The binder covers a patch of strands and loops on a DNA-binding domain-containing protein from Listeria. A tryptophan and several glycines lie in the strands, among polar side chains, while the loops contribute a glutamate, an asparagine and an isoleucine.

Target sequence: MEIKTETSGSASTYTVSNADKLALTFVVSGGESWIQVTNASGSSLFGGLIADGETKTIDLAGSKSAKVTIGNATPVTFKINDQVADLAKDAITQKLTINLTDSTSTDTGTSSSSAQ

Starting sequence of the 78-residue minibinder: GYYKIDDDIYVIIKDYTLLSEDKENGEIELKGNLYIKQKDKDTYQTIEGIFLIKEIDDGYIIYRYKNGKLTALFQFDK

Predicted starting complex, target first:
Amino acid sequence: MEIKTETSGSASTYTVSNADKLALTFVVSGGESWIQVTNASGSSLFGGLIADGETKTIDLAGSKSAKVTIGNATPVTFKINDQVADLAKDAITQKLTINLTDSTSTDTGTSSSSAQ
Amino acid sequence: GYYKIDDDIYVIIKDYTLLSEDKENGEIELKGNLYIKQKDKDTYQTIEGIFLIKEIDDGYIIYRYKNGKLTALFQFDK
């Protein structure tokens, strides 16, 4: 499974490939954090304060995308399908978008002369 | 007042007791409740405690005192 991460300020987009589902895990240590997870339809799958020393896993139930708001990212380790996914540096409140794709993107081309 | 986390999530601060104010450093200590509300939903979450709201150059940070420790909860833009 591969995770491509694109970060702009306090917002990060994760493109996940070579997986058949999404599950998001938040491991909280050294603090606490309010976290909300919504699916692509806008329905809340989780919202609440996760205490120091607790771990919360949210199964997306077959959804291919989710949005996450992390109130305080400092004490949080974020995982997608049990693989650590990087959070933005030096941002307390962060916004995440997670998308599952059907294909692996491999940059093996050194030129592309095809017209768009 | 209220603070917007993103396009559809608000943190609302009301019905609180002011504990201290440091105007020189832009800090306010409050005792009460934070209300976290998703836009267009009828439900909200509540975090009770003692909070420090610190003004920064481009917004605010809200901290919570718990177990003798000051831990950040949210950061907002002005």

Every structure and every verdict on binding here is predicted, and none is measured.

At the outset, the binder's Ile9, Ile36, Gln45 and Phe74 gather around target Trp34. Its Ile61, Ala72 and Gln75 meet target Ile92, its Arg64 and Lys66 pair with target Glu32, and the backbone of its eighth strand hydrogen-bonds to target Asn72 and Thr93. Each variant is made from, and compared with, the best design so far, called the reference.

The first variant changes binder glutamine 45 to aspartate and threonine 71 to asparagine, and predicted affinity rises. Asp45, in strand 6, keeps the hydrogen bond to target Trp34 but gives up packing against that ring and Gly47. Asn71 only grazes target Gly30 and Gly31. Binder Gln38 gains contacts with target Trp34 and Ser44, and binder Ile9 with target Gln36. A carboxylate is a plausible partner for the indole NH, though neither substitution can be credited alone. Both enter the reference.

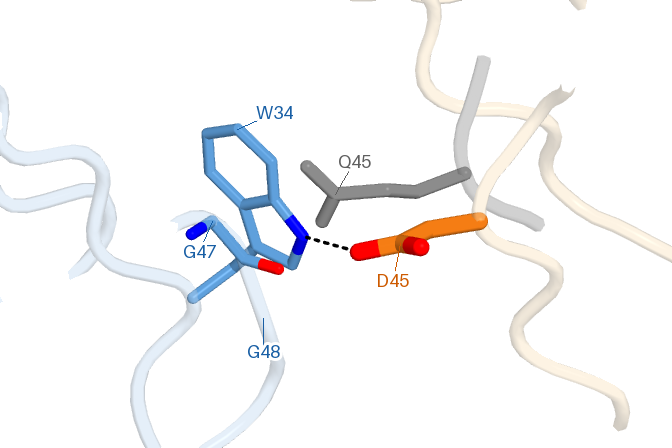
Glutamine 45 to aspartate beside target Trp34, Gly47 and Gly48, with the old side chain gray, the new one orange and target residues blue. Dashes in these pictures mark polar contacts in a single prediction; the text goes by what most predictions agree on, which may be fewer bonds.

Changing isoleucine 5 to histidine, glutamine 38 to tyrosine and glutamine 75 to phenylalanine gives a far poorer predicted binder, which cannot be placed reliably on the target. In the reference, Gln38 hydrogen-bonds to target Gln36 and Ser44, Gln75 rests against target Ile92, and Ile5 makes little contact. Bulky rings may fit badly where the glutamines lie, but the three effects cannot be separated.

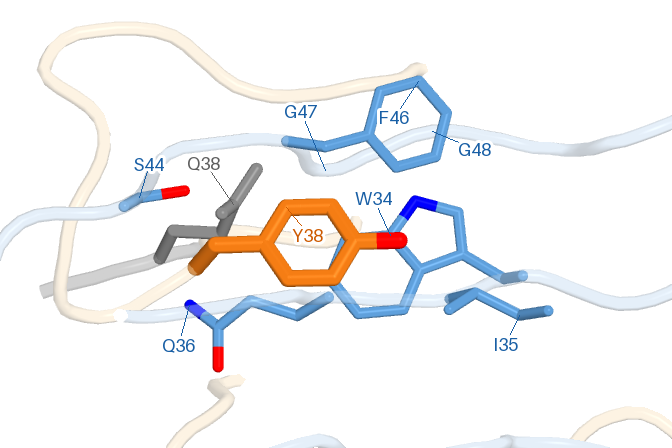
Glutamine 38 to tyrosine, with the variant laid onto the reference pose, near target Trp34, Gln36 and Ser44.

With lysine 41 to valine and leucine 73 to phenylalanine, the design ranks worse. Loop position 41 stays at the fringe of the site. Phe73 preserves the leucine's contacts with target Glu32 and Asn72 and also reaches Leu49. Binder Ile47 meanwhile trades target Leu49 for Trp34, and binder Asp6 loses its hydrogen bond to target Thr69. The ring may be displacing a neighbour more than adding to the interface.

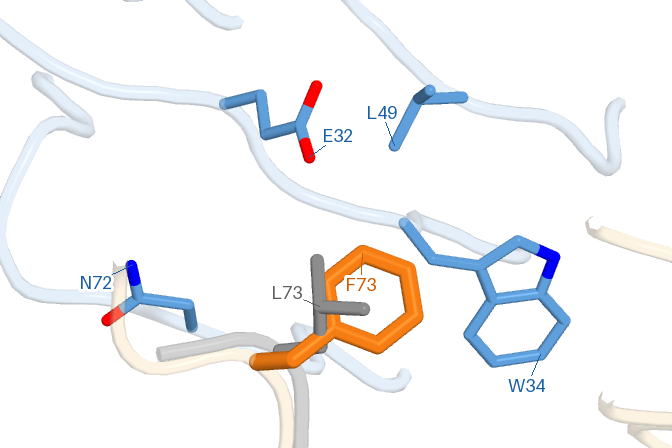
Leucine 73 to phenylalanine among target Glu32, Trp34, Leu49 and Asn72.

Aspartate 6 to tryptophan, aspartate 8 to serine and asparagine 71 to tyrosine come together, and predicted affinity falls. Asp6, in strand 1, offers a hydrogen bond to target Thr69 and a salt bridge to Lys95; tryptophan replaces these with packing against target Ser10, Gln94 and Lys95. Ser8 hardly engages, and Tyr71 lies along the target loop from Gly30 to Glu32. The added packing may not repay the lost polar pairings.

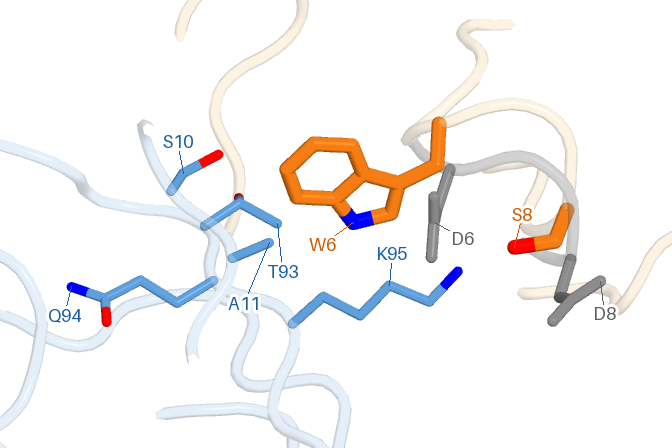
Aspartate 6 to tryptophan and aspartate 8 to serine, with the old binder laid onto the new pose, near target Ser10, Gln94 and Lys95.

The single substitution of alanine 72 to glutamate is predicted to bind worse. This strand 8 position retains its backbone hydrogen bond to target Asn72 and its contact with Ile92. The differences appear elsewhere: binder Ile5 gains target Thr69, but binder Asp6 loses its bond to that threonine, and binder Ile9 and Gln38 each lose some packing. A longer, charged side chain perhaps shifts the way the binder sits.

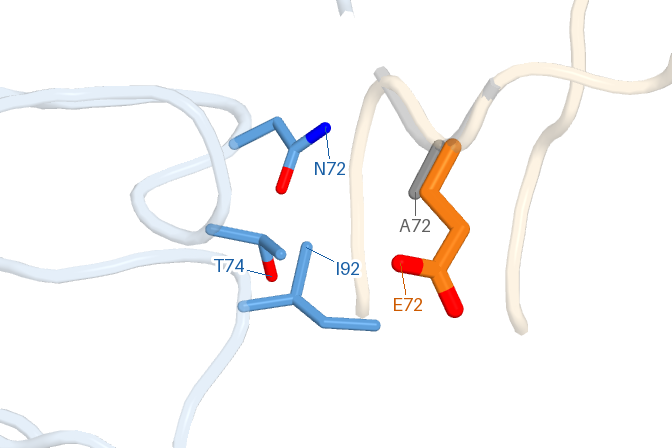
Alanine 72 to glutamate beside target Asn72, Thr74 and Ile92.

When phenylalanine 74 is changed to histidine, the variant ranks far worse, and no dependable bound arrangement emerges. Phe74 lies against target Trp34 and Gly71, where the absence of a glycine side chain lets a ring approach the backbone. Histidine is also aromatic, but smaller and more polar. Since nothing else is substituted, the result suggests that this spot calls for a broad nonpolar face.

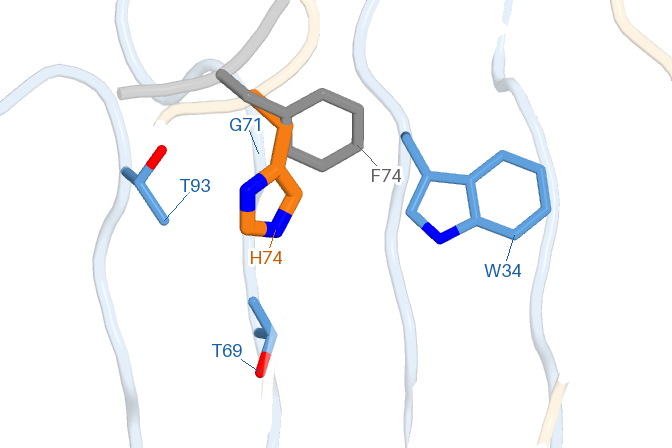
Phenylalanine 74 to histidine with target Trp34, Thr69, Gly71 and Thr93.

Alanine 72 to tyrosine makes a poorer predicted binder. The ring adds packing against target Asn72 and keeps the alanine's contacts, yet binder Asp6, Ile9 and Gln38 lose interactions with target Thr69, Gln36 and Ser44, respectively. Glutamate and tyrosine differ in chemistry but disturb the same binder residues, so size is the likelier difficulty.

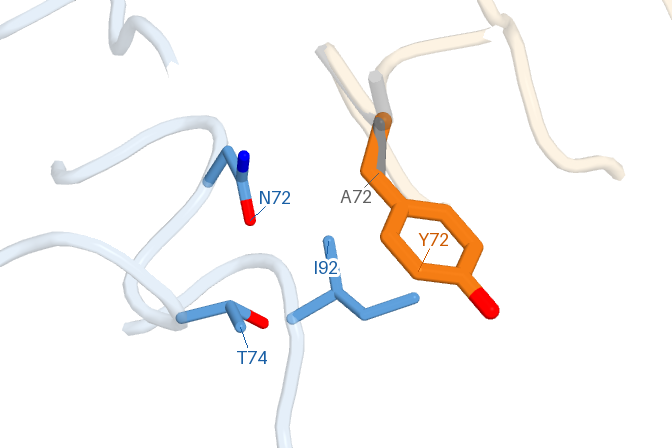
Alanine 72 to tyrosine beside target Asn72, Thr74 and Ile92.

A variant combining isoleucine 5 to valine, isoleucine 9 to leucine and glutamine 75 to glutamate ranks about the same. Leu9 holds target Trp34 and Thr69 but releases Gln36. Val5 gains a backbone hydrogen bond to target Lys95, Glu75 adds a bond to the backbone of target Ile92, and binder Asp8 and Asp40 also find new partners. These extra bonds bring no net predicted benefit, possibly because polar groups must shed water to form them. The reference stands.

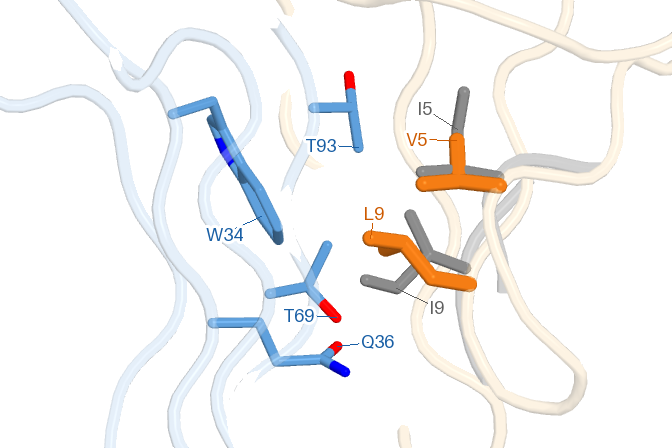
Isoleucine 9 to leucine and isoleucine 5 to valine near target Trp34, Gln36, Thr69 and Thr93.

Taken alone, asparagine 71 to tyrosine ranks worse. The tyrosine settles against target Gly31, which the asparagine merely brushes, but binder Leu73 loses its packing with target Glu32 and binder Asp6 its bond to target Thr69. The local gain seems to come at the expense of established contacts, and it may have contributed to the decline of the earlier variant carrying Tyr71.

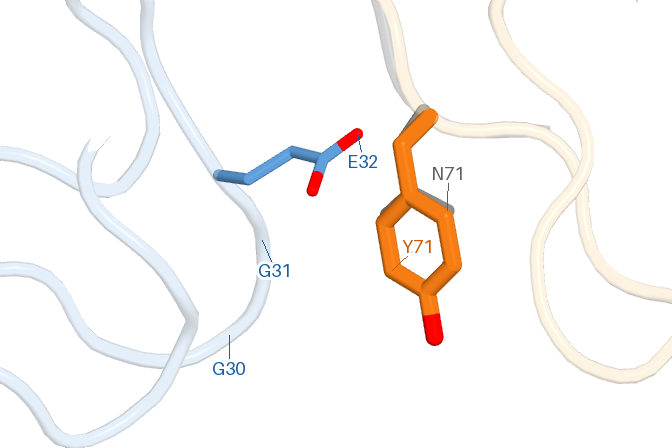
Asparagine 71 to tyrosine next to target Gly30, Gly31 and Glu32.

On changing tyrosine 2 to tryptophan, predicted affinity rises. Neither residue at this loop position makes lasting contact with the target, and the only interface change is that binder Asp6 stops packing against target Lys95. The contacts do not explain the gain. Trp2 joins the reference.

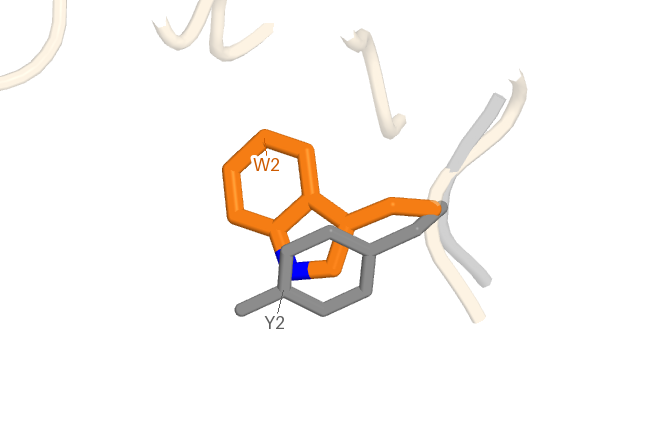
Tyrosine 2 to tryptophan, with no target residue close enough to draw.

Aspartate 8 to glycine, asparagine 71 to aspartate and phenylalanine 74 to leucine are together predicted to bind far worse, leaving the binder's placement uncertain. Of the residues replaced, only Phe74 is firmly engaged, against target Trp34 and Gly71. Loss of its flat ring is the natural suspect, in keeping with the histidine result, although a more flexible loop or a new negative charge near target Glu32 could contribute.

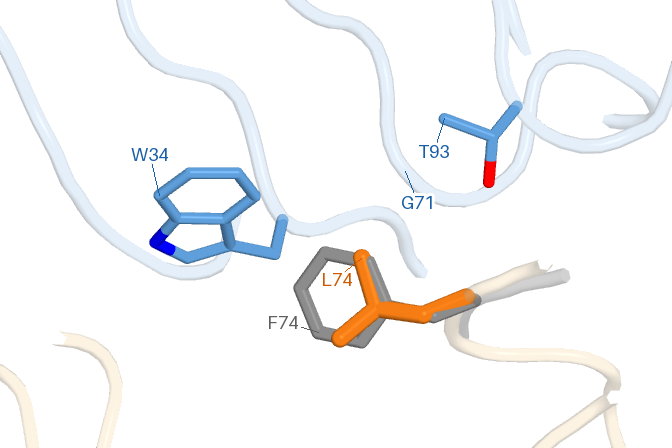
Phenylalanine 74 to leucine with target Trp34, Gly71 and Thr93.

Pairing aspartate 8 to proline with isoleucine 61 to asparagine makes predicted affinity fall steeply. Position 8 skims target Gln36 before and after. Ile61, in strand 7, packs against target Ile92, whereas the polar Asn61 scarcely reaches it. Breaking this hydrophobic pair is a plausible cause, but proline may also strain the binder's loop.

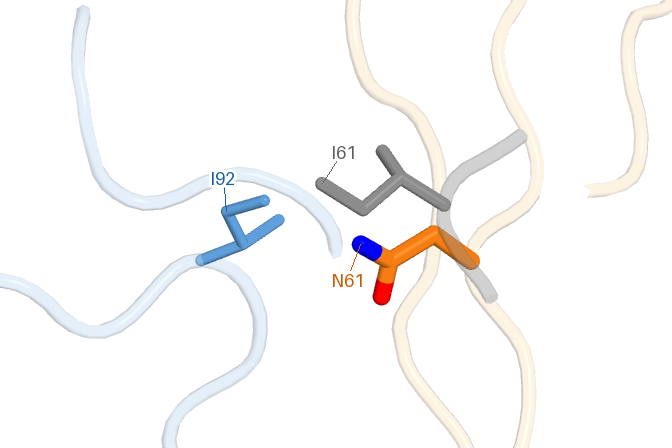
Isoleucine 61 to asparagine opposite target Ile92.

Aspartate 6 to asparagine, leucine 18 to phenylalanine and isoleucine 53 to leucine yield a better predicted binder. Asn6 maintains the hydrogen bond to target Thr69 without a charge. Positions 18 and 53, in strands 3 and 6, have no persistent target contact and might act through the binder's own packing. The interface does not reveal which substitution matters, and all three are carried forward.

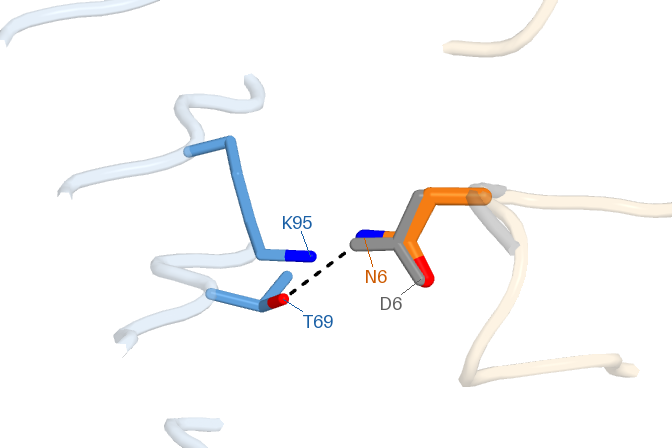
Aspartate 6 to asparagine beside target Thr69 and Lys95.

Returning asparagine 6 to aspartate, along with valine 11 to isoleucine and threonine 46 to isoleucine, leaves predicted affinity essentially level. Asp6 exchanges the bond to target Thr69 for packing and a salt bridge with Lys95, while binder Asp8 loses its own bridge to that lysine. Positions 11 and 46 stay off the interface. The lysine in effect changes partners, which may explain the even result, and the reference keeps Asn6.

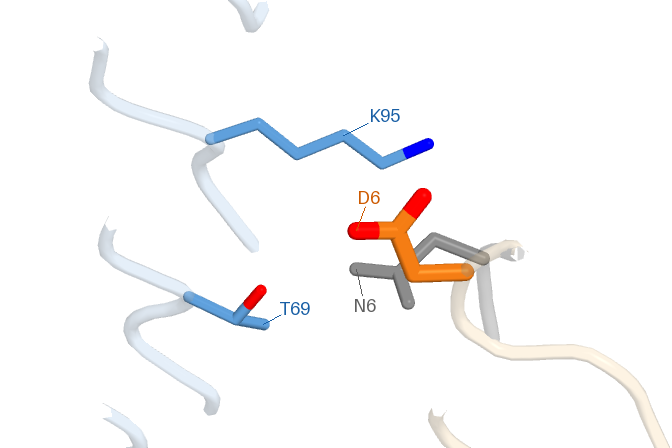
Asparagine 6 to aspartate beside target Thr69 and Lys95.

The variant with aspartate 45 to phenylalanine, isoleucine 61 to glutamate and asparagine 71 to methionine ranks worse. Phe45 touches target Trp34 and Leu49 but cannot keep the hydrogen bond to the indole. Glu61 still meets target Ile92, now bringing a charge to a nonpolar contact, and Met71 reaches target Gly31. Binder Gln38 loses its bond to target Gln36 as binder Asp8 gains one, and binder Ile9 leaves target Thr69. Any of the substitutions could be responsible.

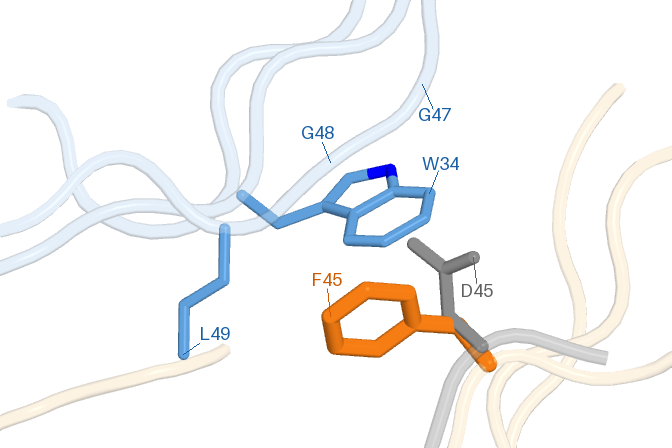
Aspartate 45 to phenylalanine near target Trp34, Gly47, Gly48 and Leu49.

Aspartate 57 to lysine is predicted to bind about as well as the reference and is not retained. This loop position has no regular partner on the target, presumably why a charge reversal matters so little.

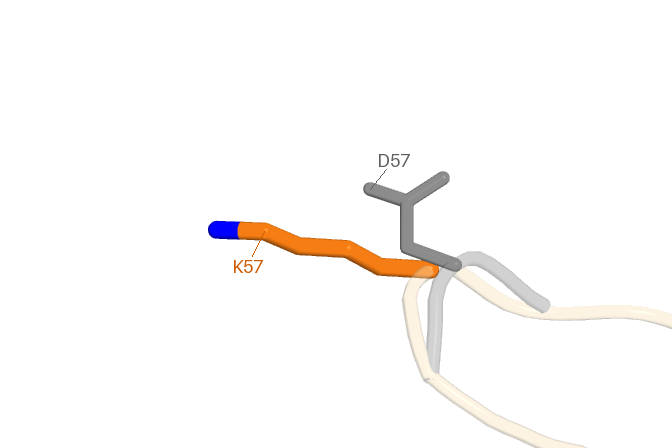
Aspartate 57 to lysine, with no target residue within drawing distance.

With isoleucine 56 to valine, the ranking hardly moves. Trimming a carbon from this loop residue removes no steady interaction with the target, and the reference is unchanged.

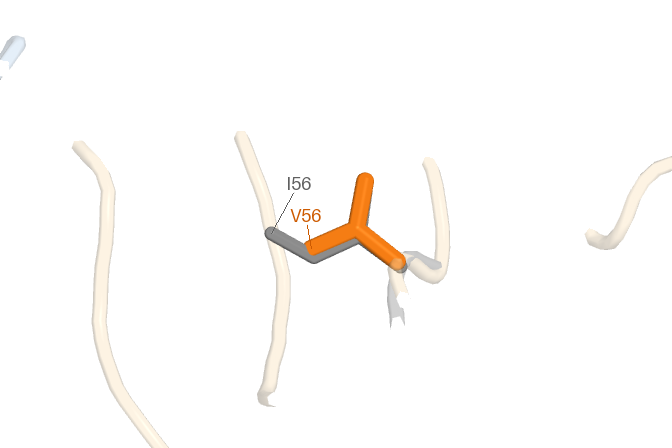
Isoleucine 56 to valine, with no target residue near enough to show.

Tyrosine 65 to leucine ranks on a par with the reference and is not adopted. Although its strand 7 neighbours Arg64 and Lys66 both pair with target Glu32, position 65 has no stable contact. Side chains alternate along a strand, so it probably faces away.

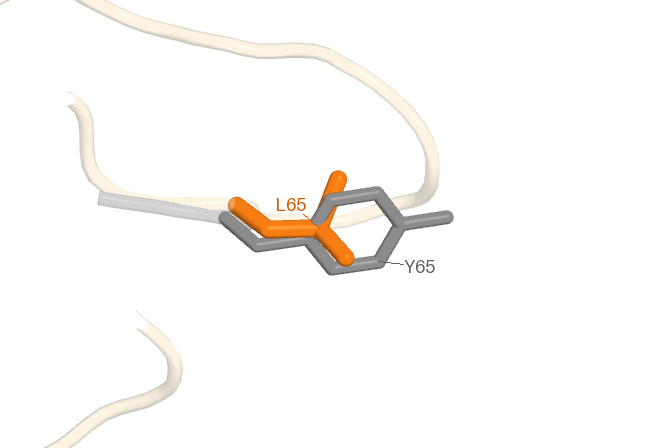
Tyrosine 65 to leucine, with no target residue close enough to appear.

The best design overall carries tyrosine 2 to tryptophan, aspartate 6 to asparagine, leucine 18 to phenylalanine, glutamine 45 to aspartate, isoleucine 53 to leucine and threonine 71 to asparagine. It ranks far better than the starting design, and its interface is predicted with confidence.

Its sequence: GWYKINDDIYVIIKDYTFLSEDKENGEIELKGNLYIKQKDKDTYDTIEGIFLLKEIDDGYIIYRYKNGKLNALFQFDK

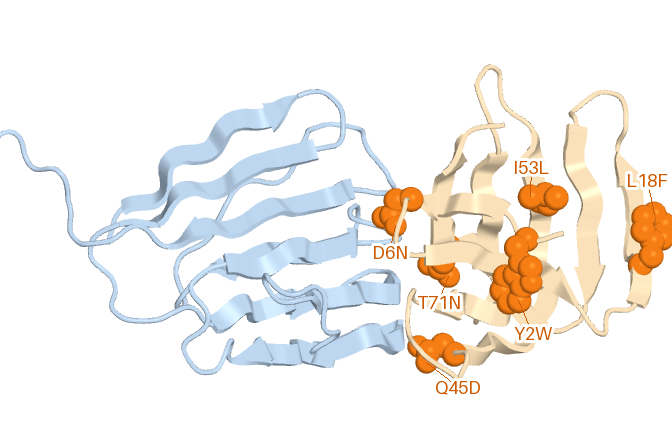
The whole final complex, with the target pale blue, the binder pale orange and side chains that differ from the start as orange spheres.

The predictions favor a binder that covers two nonpolar features of this target, Trp34 and Ile92. Around the tryptophan, they favor phenylalanine at binder position 74, supported by aliphatic side chains at 9 and 36, with binder Ile47 on target Leu49. At the isoleucine, they favor a small alanine at 72 and, less certainly, a hydrophobic residue at 61. The preferred polar arrangement has binder Asp45 bonded to target Trp34, Gln38 to target Gln36 and Ser44, and Asn6 to target Thr69, with the strand 8 backbone held to target Asn72 and Thr93. Binder Asp8 pairs with target Lys95, and binder Arg64 and Lys66, never varied, with target Glu32.

The predictions discourage replacing Phe74, enlarging Ala72 or placing tyrosine at 71. On the weaker evidence of combined substitutions, they also disfavor polar residues at 61 and aromatic rings at 6, 38, 45, 73 or 75. On this surface, a bulkier side chain often gains one contact while unsettling others.